The target was large ribosomal subunit protein eL30, a small RNA-binding component of the eukaryotic ribosome. The site was a largely helical surface that combined tyrosines, leucines and a methionine with polar and acidic side chains.

Target sequence: MVATKKTKKSLESINSRLQLVMKSGKYVLGYKQTLKMIRHGKVKLVILANNCPALRKSEVEYYAMLAKTGVHHYSGNNIELGTACGKYYRVCTLAIIDPGDSDIIRNMPEQTGEK

Starting nanobody: QVQLQESGGGLVQAGGSLRLSCAASGSISDNIIVGWYRQAPGKQRELVAVILGSKTGYADSVKGRFTISRDNAKNTVYLQMDSLRPEDTAVYYCNALDTGSSEYFYWGQGTQVTVSS

Structure prediction before any mutation:
Amino acid sequence: MVATKKTKKSLESINSRLQLVMKSGKYVLGYKQTLKMIRHGKVKLVILANNCPALRKSEVEYYAMLAKTGVHHYSGNNIELGTACGKYYRVCTLAIIDPGDSDIIRNMPEQTGEK
Amino acid sequence: QVQLQESGGGLVQAGGSLRLSCAASGSISDNIIVGWYRQAPGKQRELVAVILGSKTGYADSVKGRFTISRDNAKNTVYLQMDSLRPEDTAVYYCNALDTGSSEYFYWGQGTQVTVSS
């Protein structure tokens, strides 16, 4: 019953849902693959790291909005998002094609409005 | 290179309407995406509407209330905002991206929209 368990559970809610996508769903990683899938209308949700370069971020946001695809701005950087995806490299952009067993699409990730 | 200038903001009562304009100094081609963003104090700038050619898209928070359109003869993109709410209060910016060259977009000074309850 330590405070870190409560805080960790609250801060990790999207990471847990992402891990289920990685285990049971379909996804693509990276800017180019994400744009390709958005244009084909196959993407259910896009996740952007908080340090995604501004031009790439804007381009992804524009195409996602045109395709009526949701965008989540992940609170962590591209290292943290890569780790959440189970990768040993940085991930700036992630597209979820099929959430599998995860409820990440149906239950919008909690917004961490903390500053 | 296209330069953009926003106008049409103001003070309006909740439930009211405003039309914002984004005037371009040059020709807006089918390869130019134009988006409207807004930024409230202490919040991140968010994209609310986008137009590319005849295709449009909206954020869920404004869908059904905001309409983006363009007038090619005037090189102007409009954002018609209806059923305004206090949470729509923000500085509104237009921005453009050339999809053909993947270059460059501009942020203007913006236009203030204030919705009072």

All structures and binding changes described here were predicted by computation, and none was observed in an experiment. Residues are numbered sequentially along each chain, not by an antibody scheme. Every swap was made in the binder, and each mutant was built from and compared with the best design so far, called the incumbent.

At the start, the target's Tyr62 was surrounded by binder residues from all three complementarity-determining regions (CDRs) and the framework: Ile33 in CDR1, Val50 in CDR2, Asn95 and Leu97 in CDR3, and framework Tyr37 and Leu47.

## Mutant 1: positions 50 and 97

Swapping in p.Val50Ser and p.Leu97Tyr left the nanobody a weaker predicted binder. Val50 had rested against the target's Tyr62, Met65 and Leu66, and Leu97 against its Glu59 and Tyr62. The mutant could not be placed reliably on the target, so its contacts were unknown. Both swaps brought hydroxyl groups, which are costly to bury without a partner, but neither could be blamed individually.

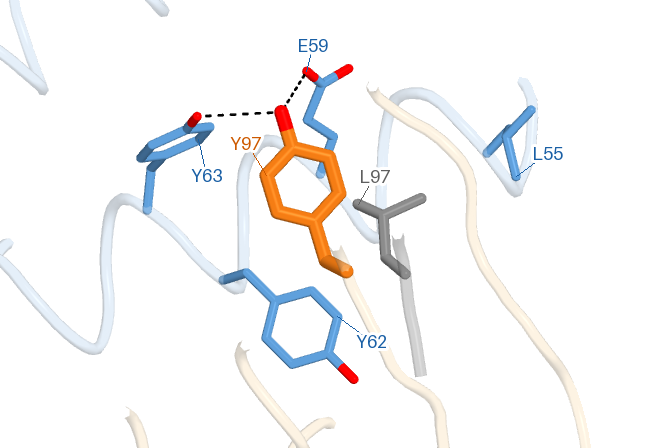
The p.Leu97Tyr swap, with the old side chain in gray, the new one in orange and target Leu55, Glu59, Tyr62 and Tyr63 in blue. The close-ups each come from a single predicted structure, whose polar contacts are dashed; the description keeps to bonds found in a majority of the models.

## Mutant 2: position 97

For p.Leu97Gly, the computed verdict was a large loss. Glycine removed the CDR3 side chain that had lain against target Glu59 and Tyr62, and no dependable complex emerged. This single swap suggested that the position needed a side chain to fill the space, although glycine's flexibility may also have loosened the loop.

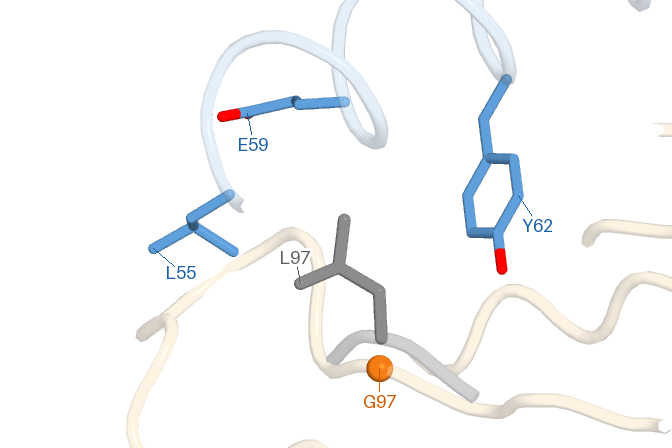
The p.Leu97Gly mutant laid onto the incumbent's pose, beside target Leu55, Glu59 and Tyr62.

## Mutant 3: positions 35, 58, 95 and 96

Relative to the incumbent, p.Gly35Tyr, p.Tyr58His, p.Asn95His and p.Ala96Tyr were together predicted to disfavor complex formation strongly. The binder's Asn95 had hydrogen-bonded to target Tyr62, which Gly35 in CDR1 and Ala96 in CDR3 had only grazed. Tyr58 in CDR2 had brushed target Met65. The new binding geometry was uncertain. Putting two large rings in place of the smallest residues may have crowded the interface or disturbed the fold.

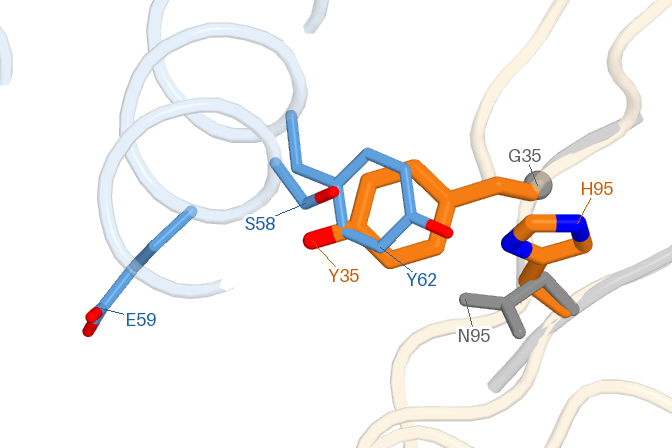
The p.Gly35Tyr and p.Asn95His swaps laid onto the incumbent's pose, with target Ser58, Glu59 and Tyr62.

## Mutant 4: position 105

Predicted affinity improved after p.Phe105Gln. In CDR3, phenylalanine had leaned on the target's Leu55 and Ser58. Glutamine kept the contact with Leu55 and formed a hydrogen bond to Ser58, while the binder's Asn95 gained packing against target Tyr62. Glutamine probably suited this mixed surface because its methylene groups could meet the leucine while its amide paired with the serine. This mutant became the incumbent.

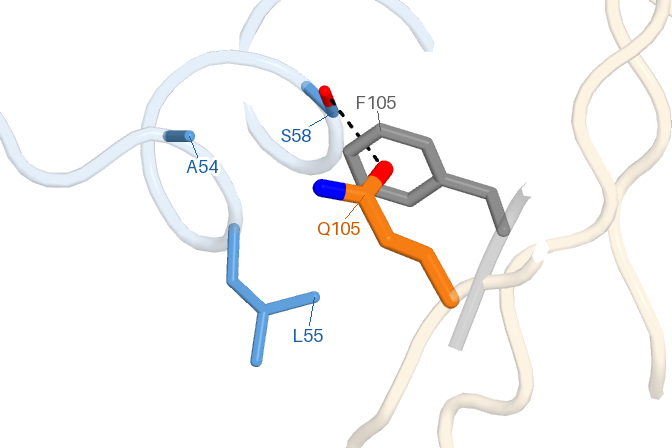
The p.Phe105Gln swap beside target Ala54, Leu55 and Ser58.

## Mutant 5: positions 55 and 103

With p.Lys55Arg and p.Glu103Arg included, the nanobody was expected to outbind the incumbent. In CDR2, Arg55 settled against target Leu66, which lysine had scarcely reached. In CDR3, Glu103 had only skimmed target Tyr31 and Leu55, whereas Arg103 made a hydrogen bond to Tyr31 and a salt bridge to target Glu59. Framework Tyr37 also gained a hydrogen bond to target Glu61.

Replacing a negative charge with a positive one near a target glutamate was a plausible source of the gain, though the two swaps were not separated. Both were carried forward.

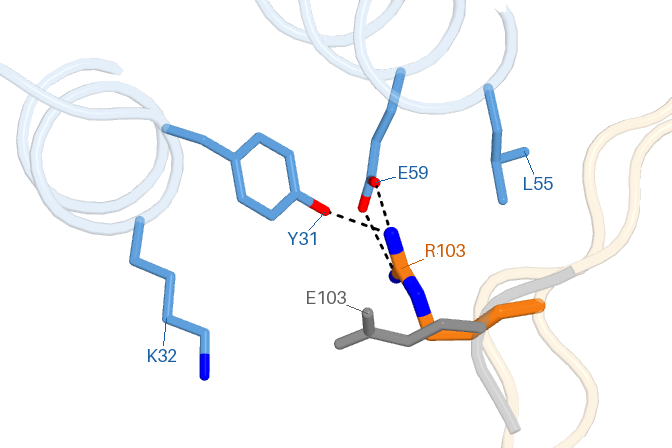
The p.Glu103Arg swap with target Tyr31, Lys32, Leu55 and Glu59.

## Mutant 6: position 50

In the prediction, p.Val50Ile seemed to hurt binding severely. Isoleucine met the same target residues as valine: Tyr62, Met65 and Leu66. Elsewhere, however, the binder's Asn95 lost a backbone hydrogen bond to target Tyr62, and its Leu97 lost a contact with target Ser58. The extra carbon may have shifted how the nanobody sat on the helix, making a conservative swap costly.

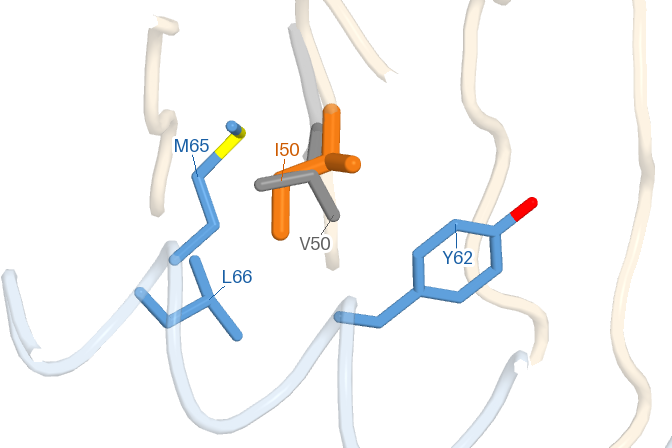
The p.Val50Ile swap against target Tyr62, Met65 and Leu66.

## Mutant 7: positions 50 and 104

Introducing p.Val50Phe and p.Tyr104Phe gave a weaker modelled binder. Phe50 retained valine's target partners, and position 104 in CDR3 stayed at the fringe of target Leu55. The binder's Leu52, however, came away from target Leu66, and its Asn95 lost both packing and a backbone hydrogen bond with target Tyr62. A larger residue at 50 again appeared to disturb other contacts. Size alone could not explain the penalty, since the smaller isoleucine had fared worse.

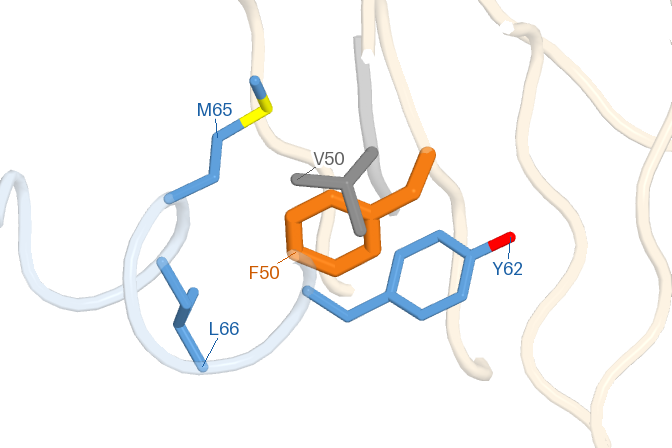
The p.Val50Phe swap against target Tyr62, Met65 and Leu66.

## Mutant 8: positions 33, 34, 53 and 97

For p.Ile33Arg, p.Val34Leu, p.Gly53Asp and p.Leu97Phe, the computed verdict was a gain. Ile33 had lain against target Tyr62 and Tyr63; arginine kept the first contact and hydrogen-bonded to the second. Leu97 had by then been touching target Leu55, Ser58, Glu59 and Tyr62, and phenylalanine exchanged Ser58 for Tyr63. Leu34 in CDR1 only grazed target Tyr62, while position 53 in CDR2 made no lasting contact before or after.

The surrounding interface also shifted. Backbone hydrogen bonds formed between binder Ile51 and target Tyr62 and between binder Thr56 and target Lys68, and Arg103 gained packing on target Leu55. In exchange, Tyr62 lost its packing with framework Tyr37 and Leu47 and its backbone hydrogen bond with binder Asn95. An aromatic ring and a long hydrogen-bond donor plausibly suited the paired tyrosines, but no single swap could take the credit. All four entered the incumbent.

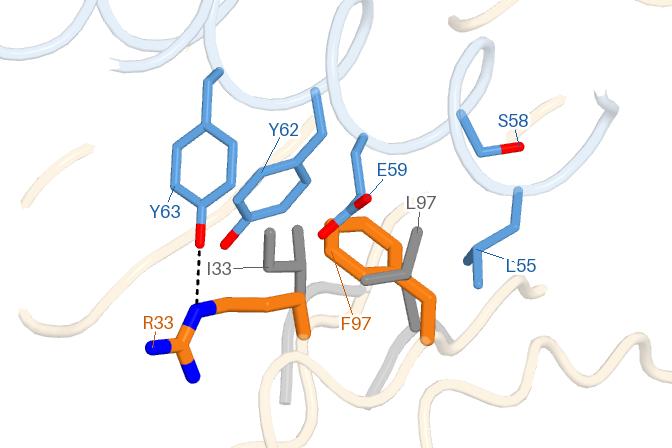
The p.Leu97Phe and p.Ile33Arg swaps with target Leu55, Ser58, Glu59, Tyr62 and Tyr63.

## Mutant 9: positions 34, 58, 97 and 103

Compared with the incumbent, p.Leu34Asp, p.Tyr58Asn, p.Phe97Met and p.Arg103His were predicted to disfavor the complex. Asp34 gained a backbone hydrogen bond to target Tyr62, and Asn58, like the tyrosine before it, hardly met target Met65. Met97 reduced phenylalanine's broad packing to a glancing contact with target Glu59. His103 held none of arginine's interactions, and framework Tyr37 lost its bond to target Glu61. These losses probably outweighed the new hydrogen bond.

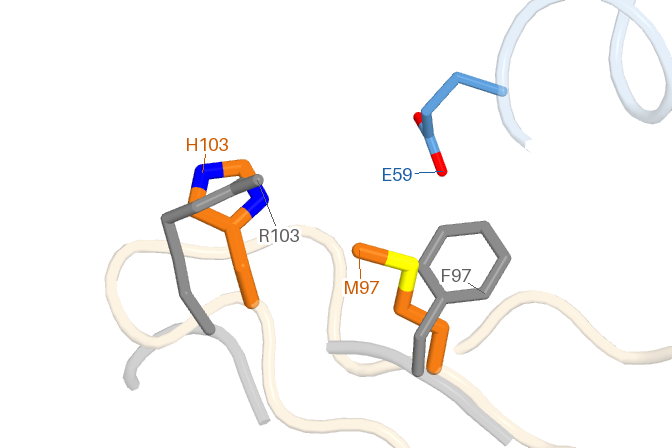
The p.Phe97Met and p.Arg103His swaps near target Glu59, with the old binder laid onto the new pose.

## Mutant 10: positions 50, 58, 97 and 104

Predicted affinity fell sharply after p.Val50Pro, p.Tyr58Phe, p.Phe97Lys and p.Tyr104His. The binder's Tyr58 and Tyr104 had been peripheral, whereas Val50 and Phe97 had both pressed against target Tyr62. Proline may have distorted the CDR2 backbone, and lysine put a charge where a ring had packed. Without a trustworthy model of the complex, both explanations remained conjecture.

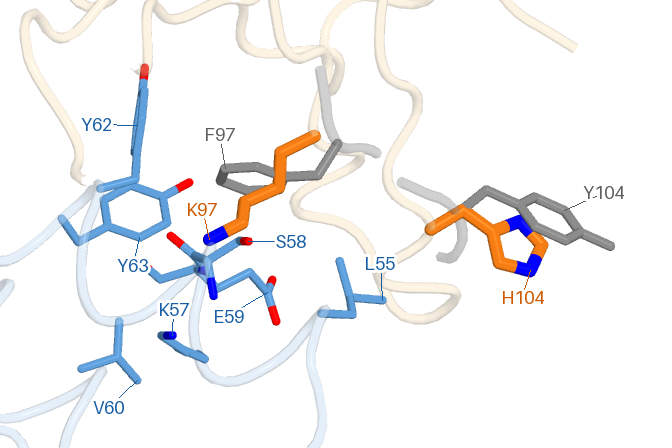
The p.Phe97Lys and p.Tyr104His swaps laid onto the incumbent's pose, with target Leu55, Lys57, Ser58, Glu59, Val60, Tyr62 and Tyr63.

## Mutant 11: positions 97 and 103

Carrying p.Phe97Leu and p.Arg103Tyr, the nanobody was expected to fall far short of the incumbent. The swaps removed the ring that had reached target Tyr63 and the charge that had paired with target Glu59, and no convincing placement was found. Leucine had served at 97 in earlier incumbents, so suspicion fell more on position 103, although this pair could not settle the matter.

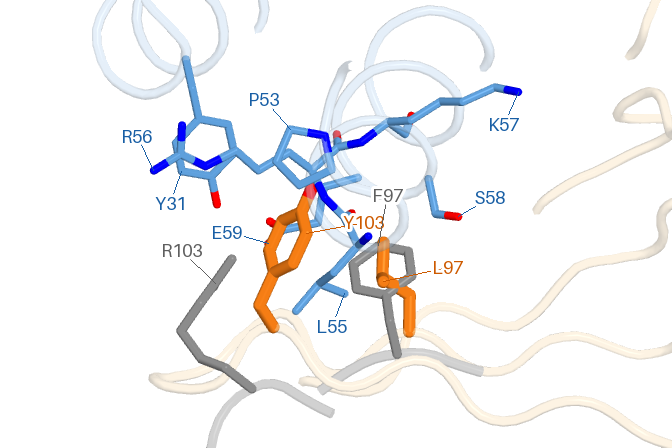
The p.Arg103Tyr and p.Phe97Leu swaps laid onto the incumbent's pose, with target Tyr31, Pro53, Leu55, Arg56, Lys57, Ser58 and Glu59.

## Mutant 12: position 33

As modelled, p.Arg33Asp appeared to damage binding badly. Arg33 had rested on target Tyr62 and hydrogen-bonded to target Tyr63; the mutant's contacts could not be assigned with confidence. Aspartate was probably too short and polar to cover the rings as arginine or isoleucine had, and its charge may have been unwelcome near the helix's glutamates.

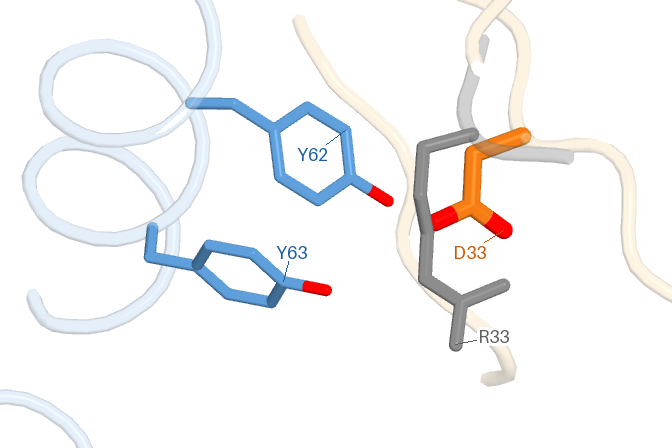
The p.Arg33Asp mutant laid onto the incumbent's pose, beside target Tyr62 and Tyr63.

## Mutant 13: position 104

Swapping in p.Tyr104Ser left an about equally good predicted binder. Both side chains made only marginal contact with target Leu55, so the ring apparently contributed little, despite lying between two well-engaged CDR3 residues. The incumbent was retained.

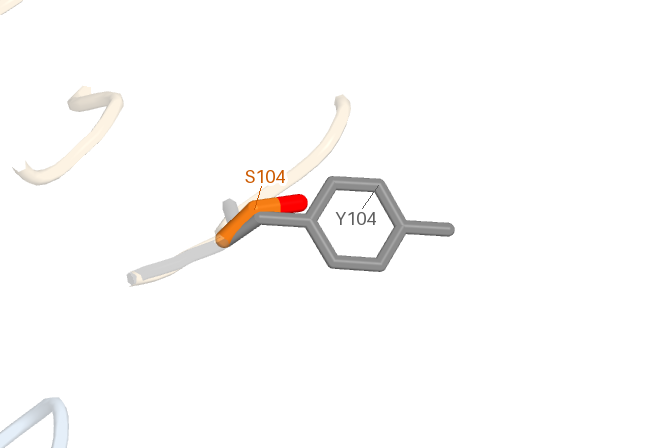
The p.Tyr104Ser swap, with no target residue close enough to be drawn.

## Mutant 14: positions 32 and 104

For p.Ile32Thr combined with p.Tyr104Ser, the computed verdict was roughly neutral. Neither residue at CDR1 position 32 engaged the target steadily, and Ser104 again only brushed target Leu55. Small polar side chains seemed acceptable where there was little packing to lose. Neither swap was kept.

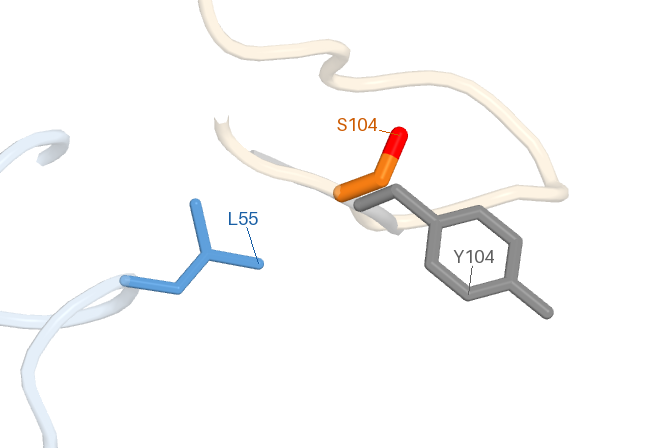
The p.Tyr104Ser swap near target Leu55.

## Mutant 15: position 103

Relative to the incumbent, p.Arg103Tyr alone was predicted to disfavor complex formation strongly. Tyrosine still lay against target Leu55, but the hydrogen bond to target Tyr31 and the salt bridge to target Glu59 were gone. Because packing survived, the loss suggested that arginine's value lay mainly in its charged, hydrogen-bonding tip. This swap could also have accounted for the result of mutant 11.

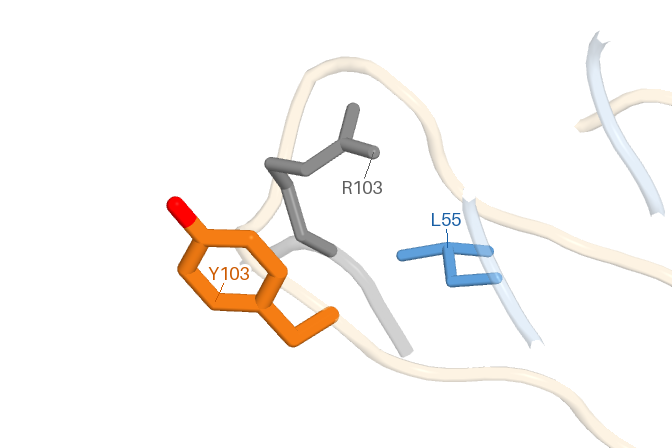
The p.Arg103Tyr swap beside target Leu55, with the old binder laid onto the new pose.

## Mutant 16: position 34

Predicted affinity was essentially unchanged after p.Leu34Arg. Like leucine, arginine at this CDR1 position scarcely touched target Tyr62, which probably explained why so different a side chain mattered so little. The incumbent stayed in place.

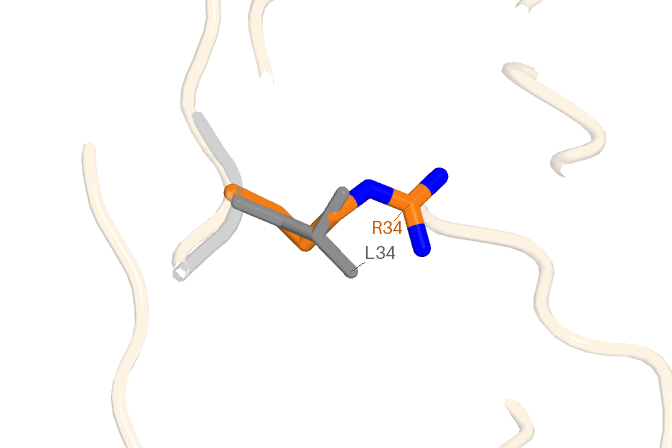
The p.Leu34Arg swap, with no target residue near enough to be shown.

## What the predictions favored

The best design was mutant 8, which was predicted to bind far better than the starting nanobody. It carried p.Ile33Arg, p.Val34Leu, p.Gly53Asp, p.Lys55Arg, p.Leu97Phe, p.Glu103Arg and p.Phe105Gln, and its interface was modelled with confidence.

Final sequence: QVQLQESGGGLVQAGGSLRLSCAASGSISDNIRLGWYRQAPGKQRELVAVILDSRTGYADSVKGRFTISRDNAKNTVYLQMDSLRPEDTAVYYCNAFDTGSSRYQYWGQGTQVTVSS

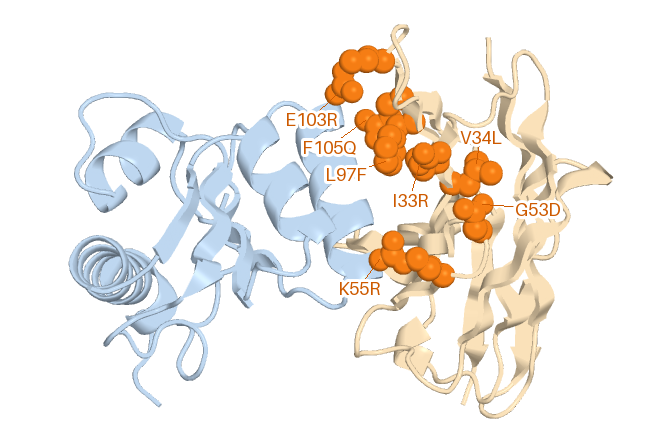
The whole final complex, with the target in pale blue, the binder in pale orange and the side chains that differ from the start as orange spheres.

The predictions favored a binder that fitted closely around the target's Tyr62. At binder position 50, valine was preferred against target Tyr62, Met65 and Leu66, with Leu47, Leu52 and Arg55 helping to cover the methionine and leucine. Position 97 called for a substantial hydrophobic side chain, phenylalanine in the best design. Position 33 suited a residue able to engage both target Tyr62 and Tyr63, as arginine did.

Around this center, the predictions favored matched polar partners: binder Arg103 for target Glu59 and Tyr31, and binder Gln105 for target Ser58. Hydrogen bonds from framework Tyr37 and backbone bonds involving CDR2 completed the interface. Binder positions 32, 34 and 104 tolerated some change with no predicted gain.

The clearest things to avoid in the binder were isoleucine at 50, glycine at 97, aspartate at 33 and the loss of arginine at 103. Other replacements at 50, polar or charged residues at 97 and bulky rings at 35 and 96 were also suspect, though they were tried only in combination with other swaps.